# Designing a minibinder against a Holliday junction resolvase

A tryptophan on a short helical stretch is the landmark of this site on the Holliday junction resolvase from Phycisphaerae. Around it lie a second tryptophan and strands and loops rich in arginine and lysine.

The target sequence: MGPRSKEAIHYEAAFEALLRQKGLPYIAVDEAKKALFSGAKLKSFDFVVYRPEGKNLLVDVKGRKLPAGKGGSLQNWVTREDIDDLRQWQDIFGDGFTAMFLFMYYWPGTPETAPLSEMFSHGEKWYGMLGISVVDYREHMKNRSEAWGTVSLPMADFRRLAKPFEEWL

The starting minibinder, 86 residues long: HIDPELLAALEEFFSKAGLPFSEELGEAIQEAGVTADEVKLILSSPEYVSKAGEEVRKEYEKGSSLEEIADAFFEQVNPVIDAANR

Predicted structure:
């Protein structure tokens, strides 16, 4: 078994469960099938979500465990590669699609102590979901970590630009 | 009152990263919500240990409190999970 474990995979499963519960048409993108978008060595996004009206969504899920105890900040970082690759996917898919990061905040405590007001339950875990377009993200990002190659949003910008996933539907 | 599996994994991490460690720090890390399995994931790759170690080392160089160092360690869990998911 590679370094991926239960700690890494539950976020995508929870998001897929939400899509099924809401009856939204979607495609879960398999990493092995990224070659079908020929000519590009791009990191795959995770889901295509189809909406009855408005633009369809290219969703890159970013799982973030929340700290136990009193409220820590909502970690909103991504890698520079995440941004570059997701922007290229948006260009490839074209005008009918909006590419976005979906932050899945895993709360390891009880629902009564959760720091976010709207939580989704799957597999005895609780998740808050905030999405932001790659365009808005790139416009406001700042350097975060050279070691991890990451950027992040100032919290004021994140609070203003990120929206609960329900608002993207 | 620290989980023995977590304590052992943390001792290994801080030894490999070349950073000071104490049981008091281990307790703070546990209180932040870090599990033994998460530390074992960090330990699964020298690259993860090196990158997480670099971030935690910055807190020691600043003279941060024990709680601040524990929080910095917690913050390494998510990037490791992201990297492992690639």
């Amino acid at each position: 078994m590679g370094p991926r474990s239960k700690e890494a995979i539950h976020y995508e499963a929870a998001f897929e469960a939400l899509l099924r519960q809401k009856g939204l048409p979607y495609i879960a993108v398999d990493e092995a099938k990224k070659a079908l978008f020929s000519g590009a060595k791009l990191k795959s996004f995770d889901f295509v979500v189809y909406r009855p009206e408005g633009k369809n969504l290219l969703v890159d899920v970013k799982g973030r465990k929340l700290p136990a105890g009193k409220g820590g900040s909502l970690q909103n970082w991504v890698t520079r590669e995440d941004i570059d690759d997701l922007r290229q996917w948006q260009d490839i898919f074209g005008d009918g699609f909006t590419a976005m990061f979906l932050f899945m905040y895993y709360w390891p405590g009880t629902p009564e102590t959760a720091p976010l007001s709207e939580m989704f339950s799957h597999g005895e875990k609780w998740y808050g979901m905030l999405g932001i377009s790659v365009v808005d993200y790139r416009e406001h990002m700042k350097n975060r970590s050279e070691a991890w190659g990451t950027v992040s949003l100032p919290m004021a910008d994140f609070r203003r630009l990120a929206k609960p996933f329900e608002e993207w539907l | 009152h620290i989980d023995p599996e977590l304590l052992a994994a943390l001792e290994e991490f801080f030894s490999k990263a070349g950073l000071p460690f104490s049981e008091e720090l281990g307790e703070a890390i546990q209180e932040a919500g870090v599990t033994a399995d998460e530390v074992k994931l960090i330990l699964s790759s020298p690259e993860y240990v090196s990158k997480a170690g670099e971030e935690v080392r910055k807190e020691y160089e600043k003279g941060s409190s024990l709680e601040e160092i524990a929080d910095a360690f917690f913050e390494q869990v998510n990037p490791v999970i992201d990297a492992a998911n690639r």

The binder meets the target's tryptophans, Trp148 and Trp77, with its fourth and fifth helices. Each candidate mutates the best design so far and is compared with it. All structures and shifts in binding are computed predictions, with no measurement to confirm them.

1. What does Glu31Asp/Glu54Lys/Asn78Tyr/Ala84Gly do? The modelled interaction gets much weaker, and no reliable binding pose emerges. In the starting binder, Asn78 on the fifth helix hydrogen-bonds to the target's Gln75 and Lys65 backbone, while Glu54 rests against the target's Ala147. A bulky tyrosine may not fit, and glycine may loosen the helix, but neither can be singled out.

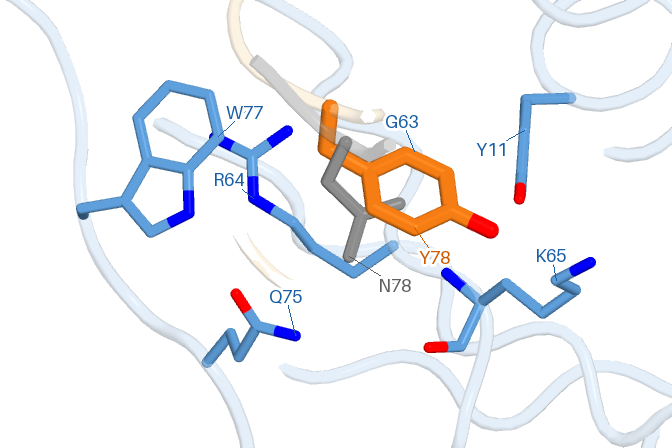
Asn78Tyr near the target's Arg64, Lys65 and Gln75, with the old side chain gray, the new one orange and target residues blue. Each close-up shows one of several predicted models, with close polar atoms joined by dashes; the discussion ignores those that don't recur across predictions.

2. How does Pro79Met fare in the fifth helix? It strengthens the modelled interaction and is carried forward. Like the proline, methionine lies against the target's Trp77 and Trp148. The binder's Glu75 gains a salt bridge to the target's Arg144, though Asn78 loses its hydrogen bond to the target's Gln75. A flexible, greasy side chain probably suits these rings, and removing proline may steady the helix.

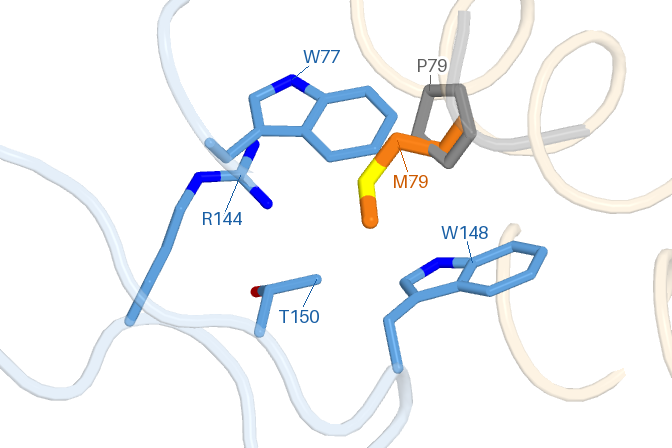
Pro79Met with the target's Trp77, Arg144, Trp148 and Thr150.

3. What about Leu66Asp, earlier in that helix? The modelled interaction is essentially unchanged, so leucine stays. Neither side chain makes lasting contact with the target, which probably explains the indifference.

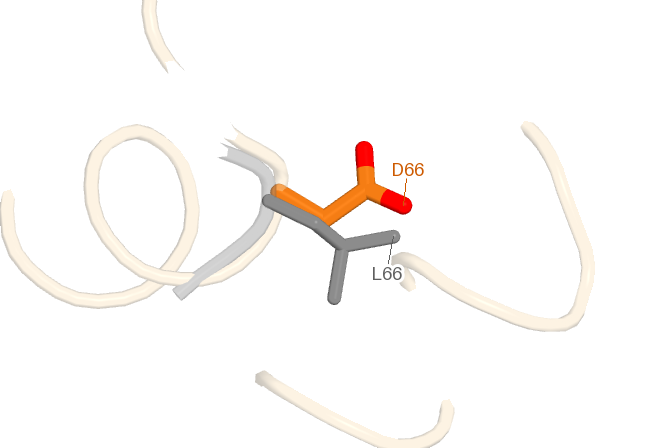
Leu66Asp, with no target residue near enough to draw.

4. What comes of Glu55Thr/Asn85Trp? The modelled interaction weakens. On the fourth helix, threonine loses Glu55's hydrogen bond to the target's Ser145 and only grazes Trp148. Near the binder's end, tryptophan spreads across the target's Arg4, Ala8, Ile9 and Glu12, keeping Asn85's hydrogen bond to Glu12 but not the one to Arg4. The wider contact may not repay the lost polar bonds.

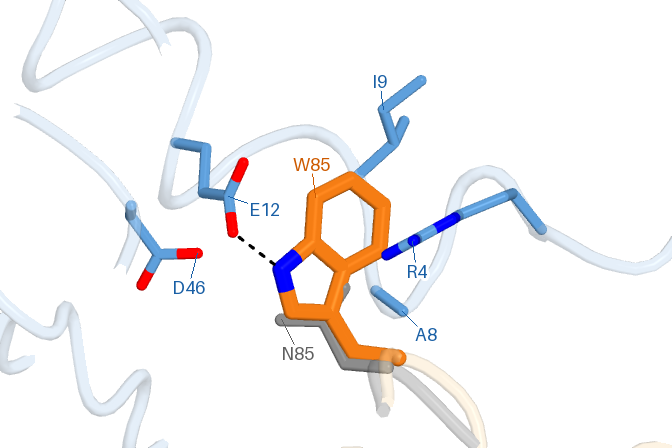
Asn85Trp with the target's Arg4, Ala8, Ile9 and Glu12.

5. How does Gly33Gln/Asn78Asp/Asp82Ser/Ala84Leu compare? It gives a weaker modelled interaction. The binder's Ser82 still touches the target's Trp77 but gives up the salt bridge to Arg64. Asp78 keeps the hydrogen bond to the target's Lys65 backbone but loses the surrounding packing. These losses plausibly outweigh the new contacts that Gln33, in a binder loop, makes with the target's Ala68 and Pro108.

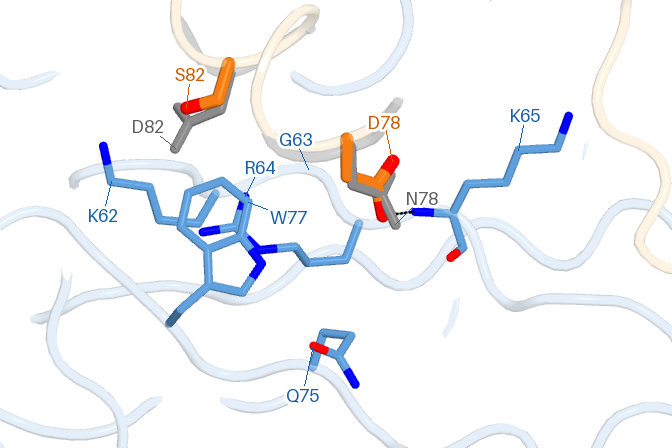
Asn78Asp and Asp82Ser with the target's Arg64, Lys65, Gln75 and Trp77.

6. What happens with Ala72Asp/Phe74Leu/Asn78Gln/Val80Ala, all in the fifth helix? The modelled interaction gets much stronger, and all four are kept. Where alanine had no stable contact, Asp72 forms a salt bridge with the target's Arg144, and the binder's Glu55 now does too. Gln78 preserves the hydrogen bond to the target's Lys65 backbone, while Leu74 and Ala80 touch the target less than their larger predecessors. Trimming may let acids settle around the arginine, though the credit belongs to the set.

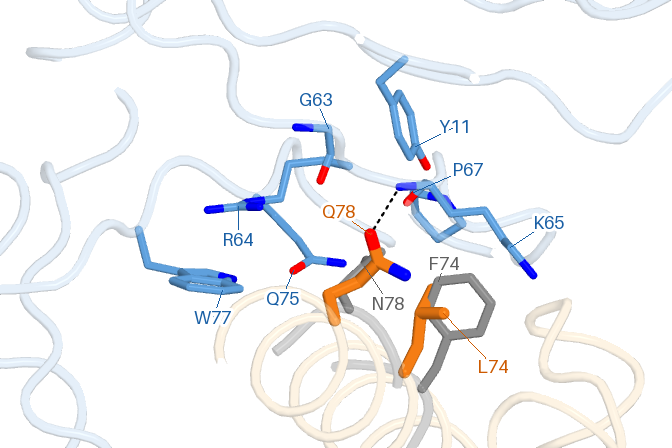
Asn78Gln and Phe74Leu with the target's Arg64, Lys65, Pro67 and Gln75.

7. Where does Glu31Asp/Thr35Ile/Tyr48Asp/Asn85Val lead? To a weaker modelled interaction. Valine touches the target's Ala8 but cannot make the hydrogen bonds that Asn85 now offers to the target's Ser5. On the fourth helix, Asp48 still meets the target's Trp148, but a charge is probably a poorer partner than an aromatic ring. Binder positions 31 and 35 have little contact before or after.

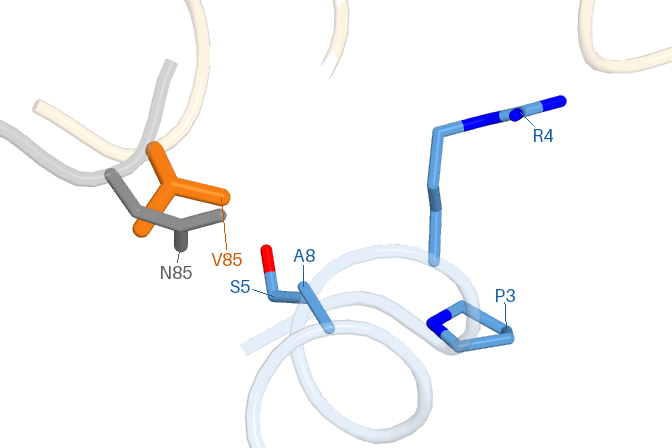
Asn85Val with the target's Pro3, Arg4, Ser5 and Ala8.

8. What is the effect of Asp71Asn/Phe73Met in the fifth helix? The modelled interaction grows stronger, and both mutations are carried forward. Asp71 only brushed the target's Gly72, whereas asparagine hydrogen-bonds to the backbone of Lys70, perhaps because an amide can donate as well as accept. The binder's Gln78 also shifts from the target's Gln75 toward Arg64 and Trp77. Position 73 has no lasting target contact either way, so any contribution there is probably indirect.

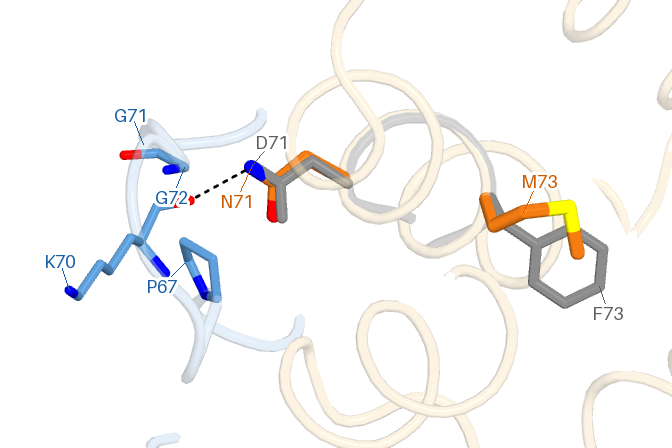
Asp71Asn and Phe73Met beside the target's Pro67, Lys70, Gly71 and Gly72.

9. What does Tyr48Ile/Glu55Arg do on the fourth helix? It weakens the modelled interaction sharply. Arg55 sets a positive charge beside the target's Arg144, in place of a salt bridge to it and a hydrogen bond to Ser145. The binder's Asp72 loses its bridge too, and Ile48 scarcely reaches the target's Trp148. Repulsion is a likely cause, possibly compounded by poorer packing.

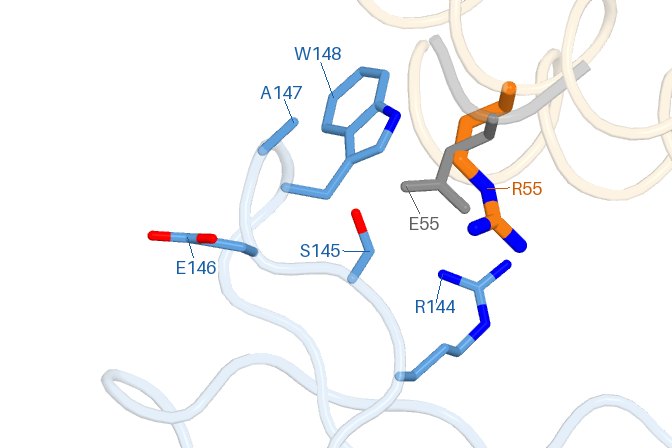
Glu55Arg with the target's stretch from Arg144 to Trp148.

10. How about Ala84His, near the end of the fifth helix? The modelled interaction holds about level, and alanine stays. Histidine merely grazes the target's Ser5, and the binder's Arg86 stops packing against the target's Lys43. The position appears peripheral.

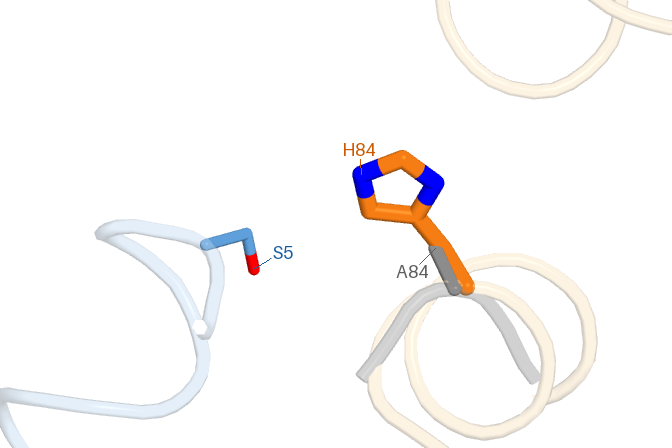
Ala84His beside the target's Ser5.

11. What follows from Glu31Leu in the second helix? There is no real change in the modelled interaction, and glutamate is retained. Both residues hydrogen-bond to the target's Gly69 backbone to backbone, a link that does not require a particular side chain.

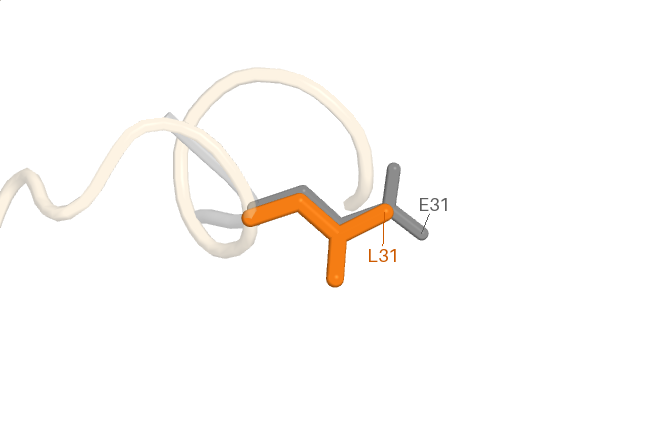
Glu31Leu, with no target residue within drawing range.

12. And Asp37Glu in the third helix? The modelled interaction stays much the same, so the mutation is not adopted. Asp37 sits near the like-charged Glu7 of the target, while glutamate has no persistent contact. That apparent repulsion seems to cost little.

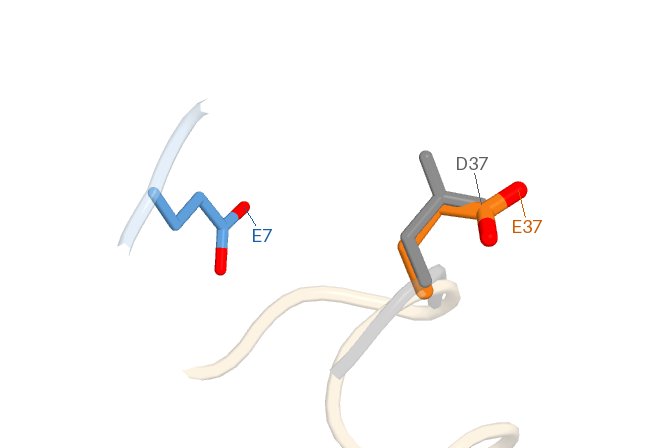
Asp37Glu with the target's Glu7.

13. How does Ala52Lys play out on the fourth helix? The modelled interaction becomes far weaker. Lysine presses on the target's Trp148, which alanine only brushed. Meanwhile the binder's Lys51 loses contact with the target's Ala147, and Glu55 loses its salt bridge to Arg144 and its packing on Ser145. The long, charged side chain probably displaces its neighbours.

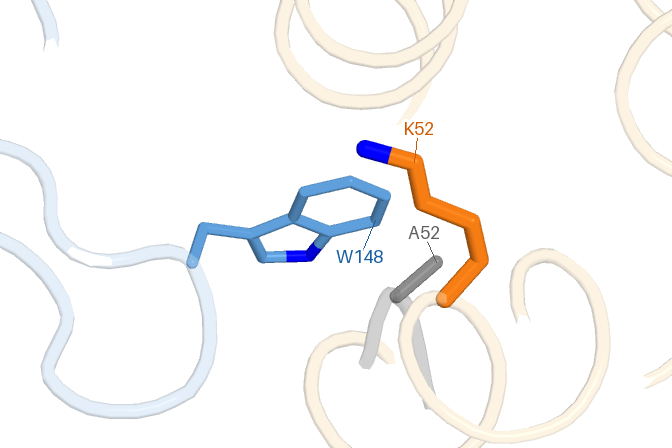
Ala52Lys beside the target's Trp148.

14. What results from Ala80Tyr/Asn85Ile? A large drop in the strength of the modelled interaction. Tyrosine leans on the target's Trp148, which alanine hardly reached, and position 85 trades the target's Arg4 for Ala8. The binder's Glu55 and Asp72 both lose their salt bridges to Arg144, suggesting that the added bulk shifts the helices.

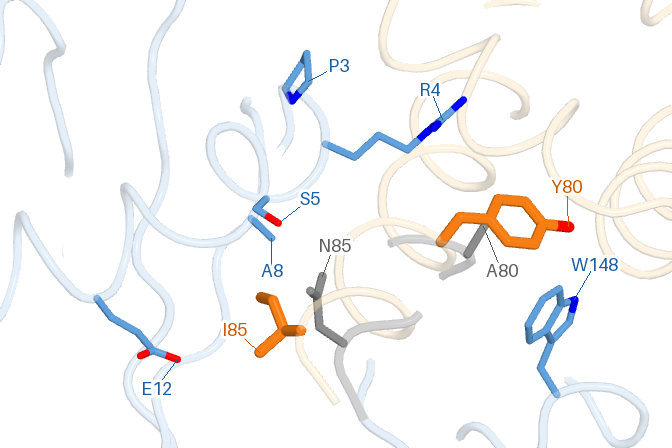
Asn85Ile and Ala80Tyr with the target's Arg4, Ala8, Glu12 and Trp148.

15. What does Lys51Glu/Asp82Glu bring? The modelled interaction gets weaker. The binder's Glu51 still rests on the target's Ala147 and Trp148, and Glu82 keeps the salt bridge to Arg64. However, the longer acid comes near the target's own Asp82, and the binder's Gln78 moves its hydrogen bond from the target's Gly63 backbone to that of Lys65. These modest changes leave the cause uncertain.

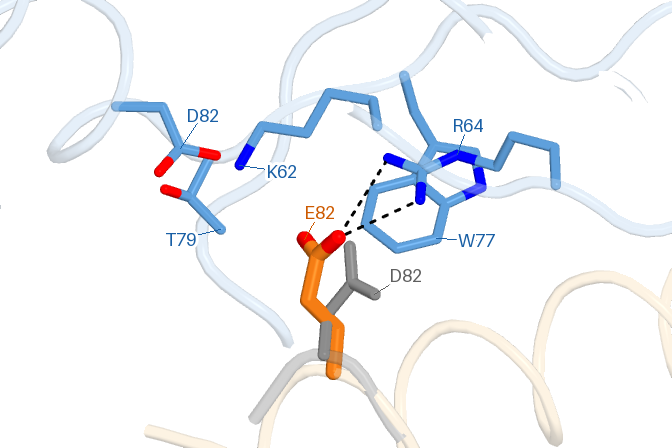
Asp82Glu with the target's Lys62, Arg64, Trp77, Thr79 and Asp82.

16. How does Glu55His/Ala80Leu turn out? The modelled interaction is greatly weakened. Histidine loses Glu55's bonds to the target's Arg144 and Ser145, and leucine adds packing against Trp148. The binder's Asp72 parts from Arg144, Tyr48 from Trp148, and Met79 from Thr150. The missing acid, crowding or both could be responsible.

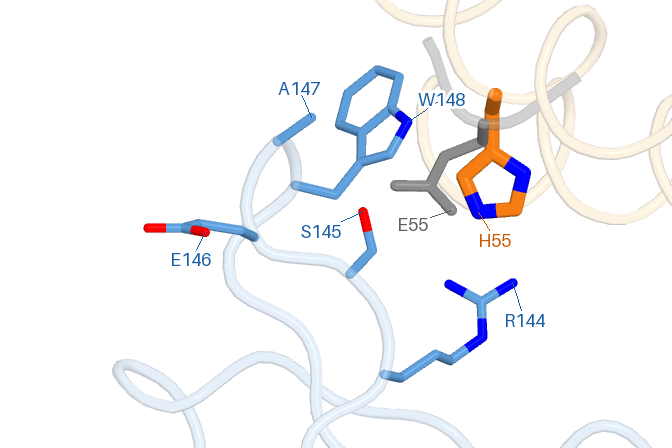
Glu55His with the target's Arg144, Ser145 and Trp148.

The best design overall is candidate 8, which accumulates Asp71Asn/Ala72Asp/Phe73Met/Phe74Leu/Asn78Gln/Pro79Met/Val80Ala, all in the fifth helix. Its modelled interaction is much stronger than the starting design's, and its interface is predicted with confidence.

Its sequence: HIDPELLAALEEFFSKAGLPFSEELGEAIQEAGVTADEVKLILSSPEYVSKAGEEVRKEYEKGSSLEEIANDMLEQVQMAIDAANR

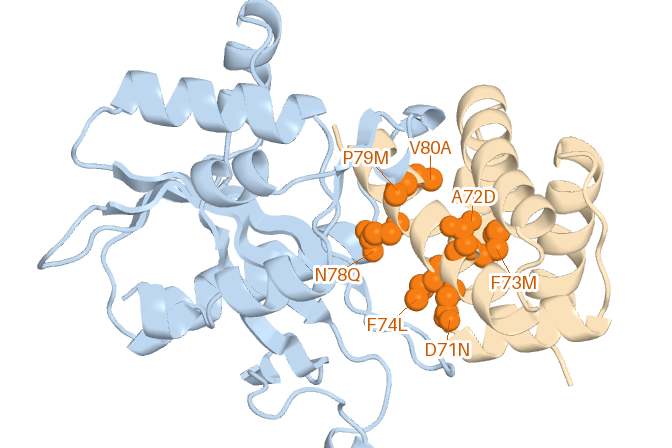
The final complex, with the target pale blue, the binder pale orange and side chains that differ from the start as orange spheres.

So what does this target want? The predictions favor acids facing its positive residues: binder Glu55, Asp72 and Glu75 around Arg144, Asp82 at Arg64, and Glu38 at Lys65. They favor flexible, nonpolar Met79 against the target's Trp77 and Trp148, with Tyr48 and Lys51 also lining Trp148. Amides at binder positions 71 and 78 suit the target's backbone, which also pairs with the binder's backbone at positions 31 to 33.

The predictions favor keeping binder positions 52 and 80 small, since extra bulk against Trp148 repeatedly comes with lost salt bridges to Arg144. Replacing Glu55 or making Asn85 hydrophobic also looks best avoided, although those mutations, like those at position 80, are only tested alongside others. The single substitutions at positions 31, 37, 66 and 84 make little predicted difference.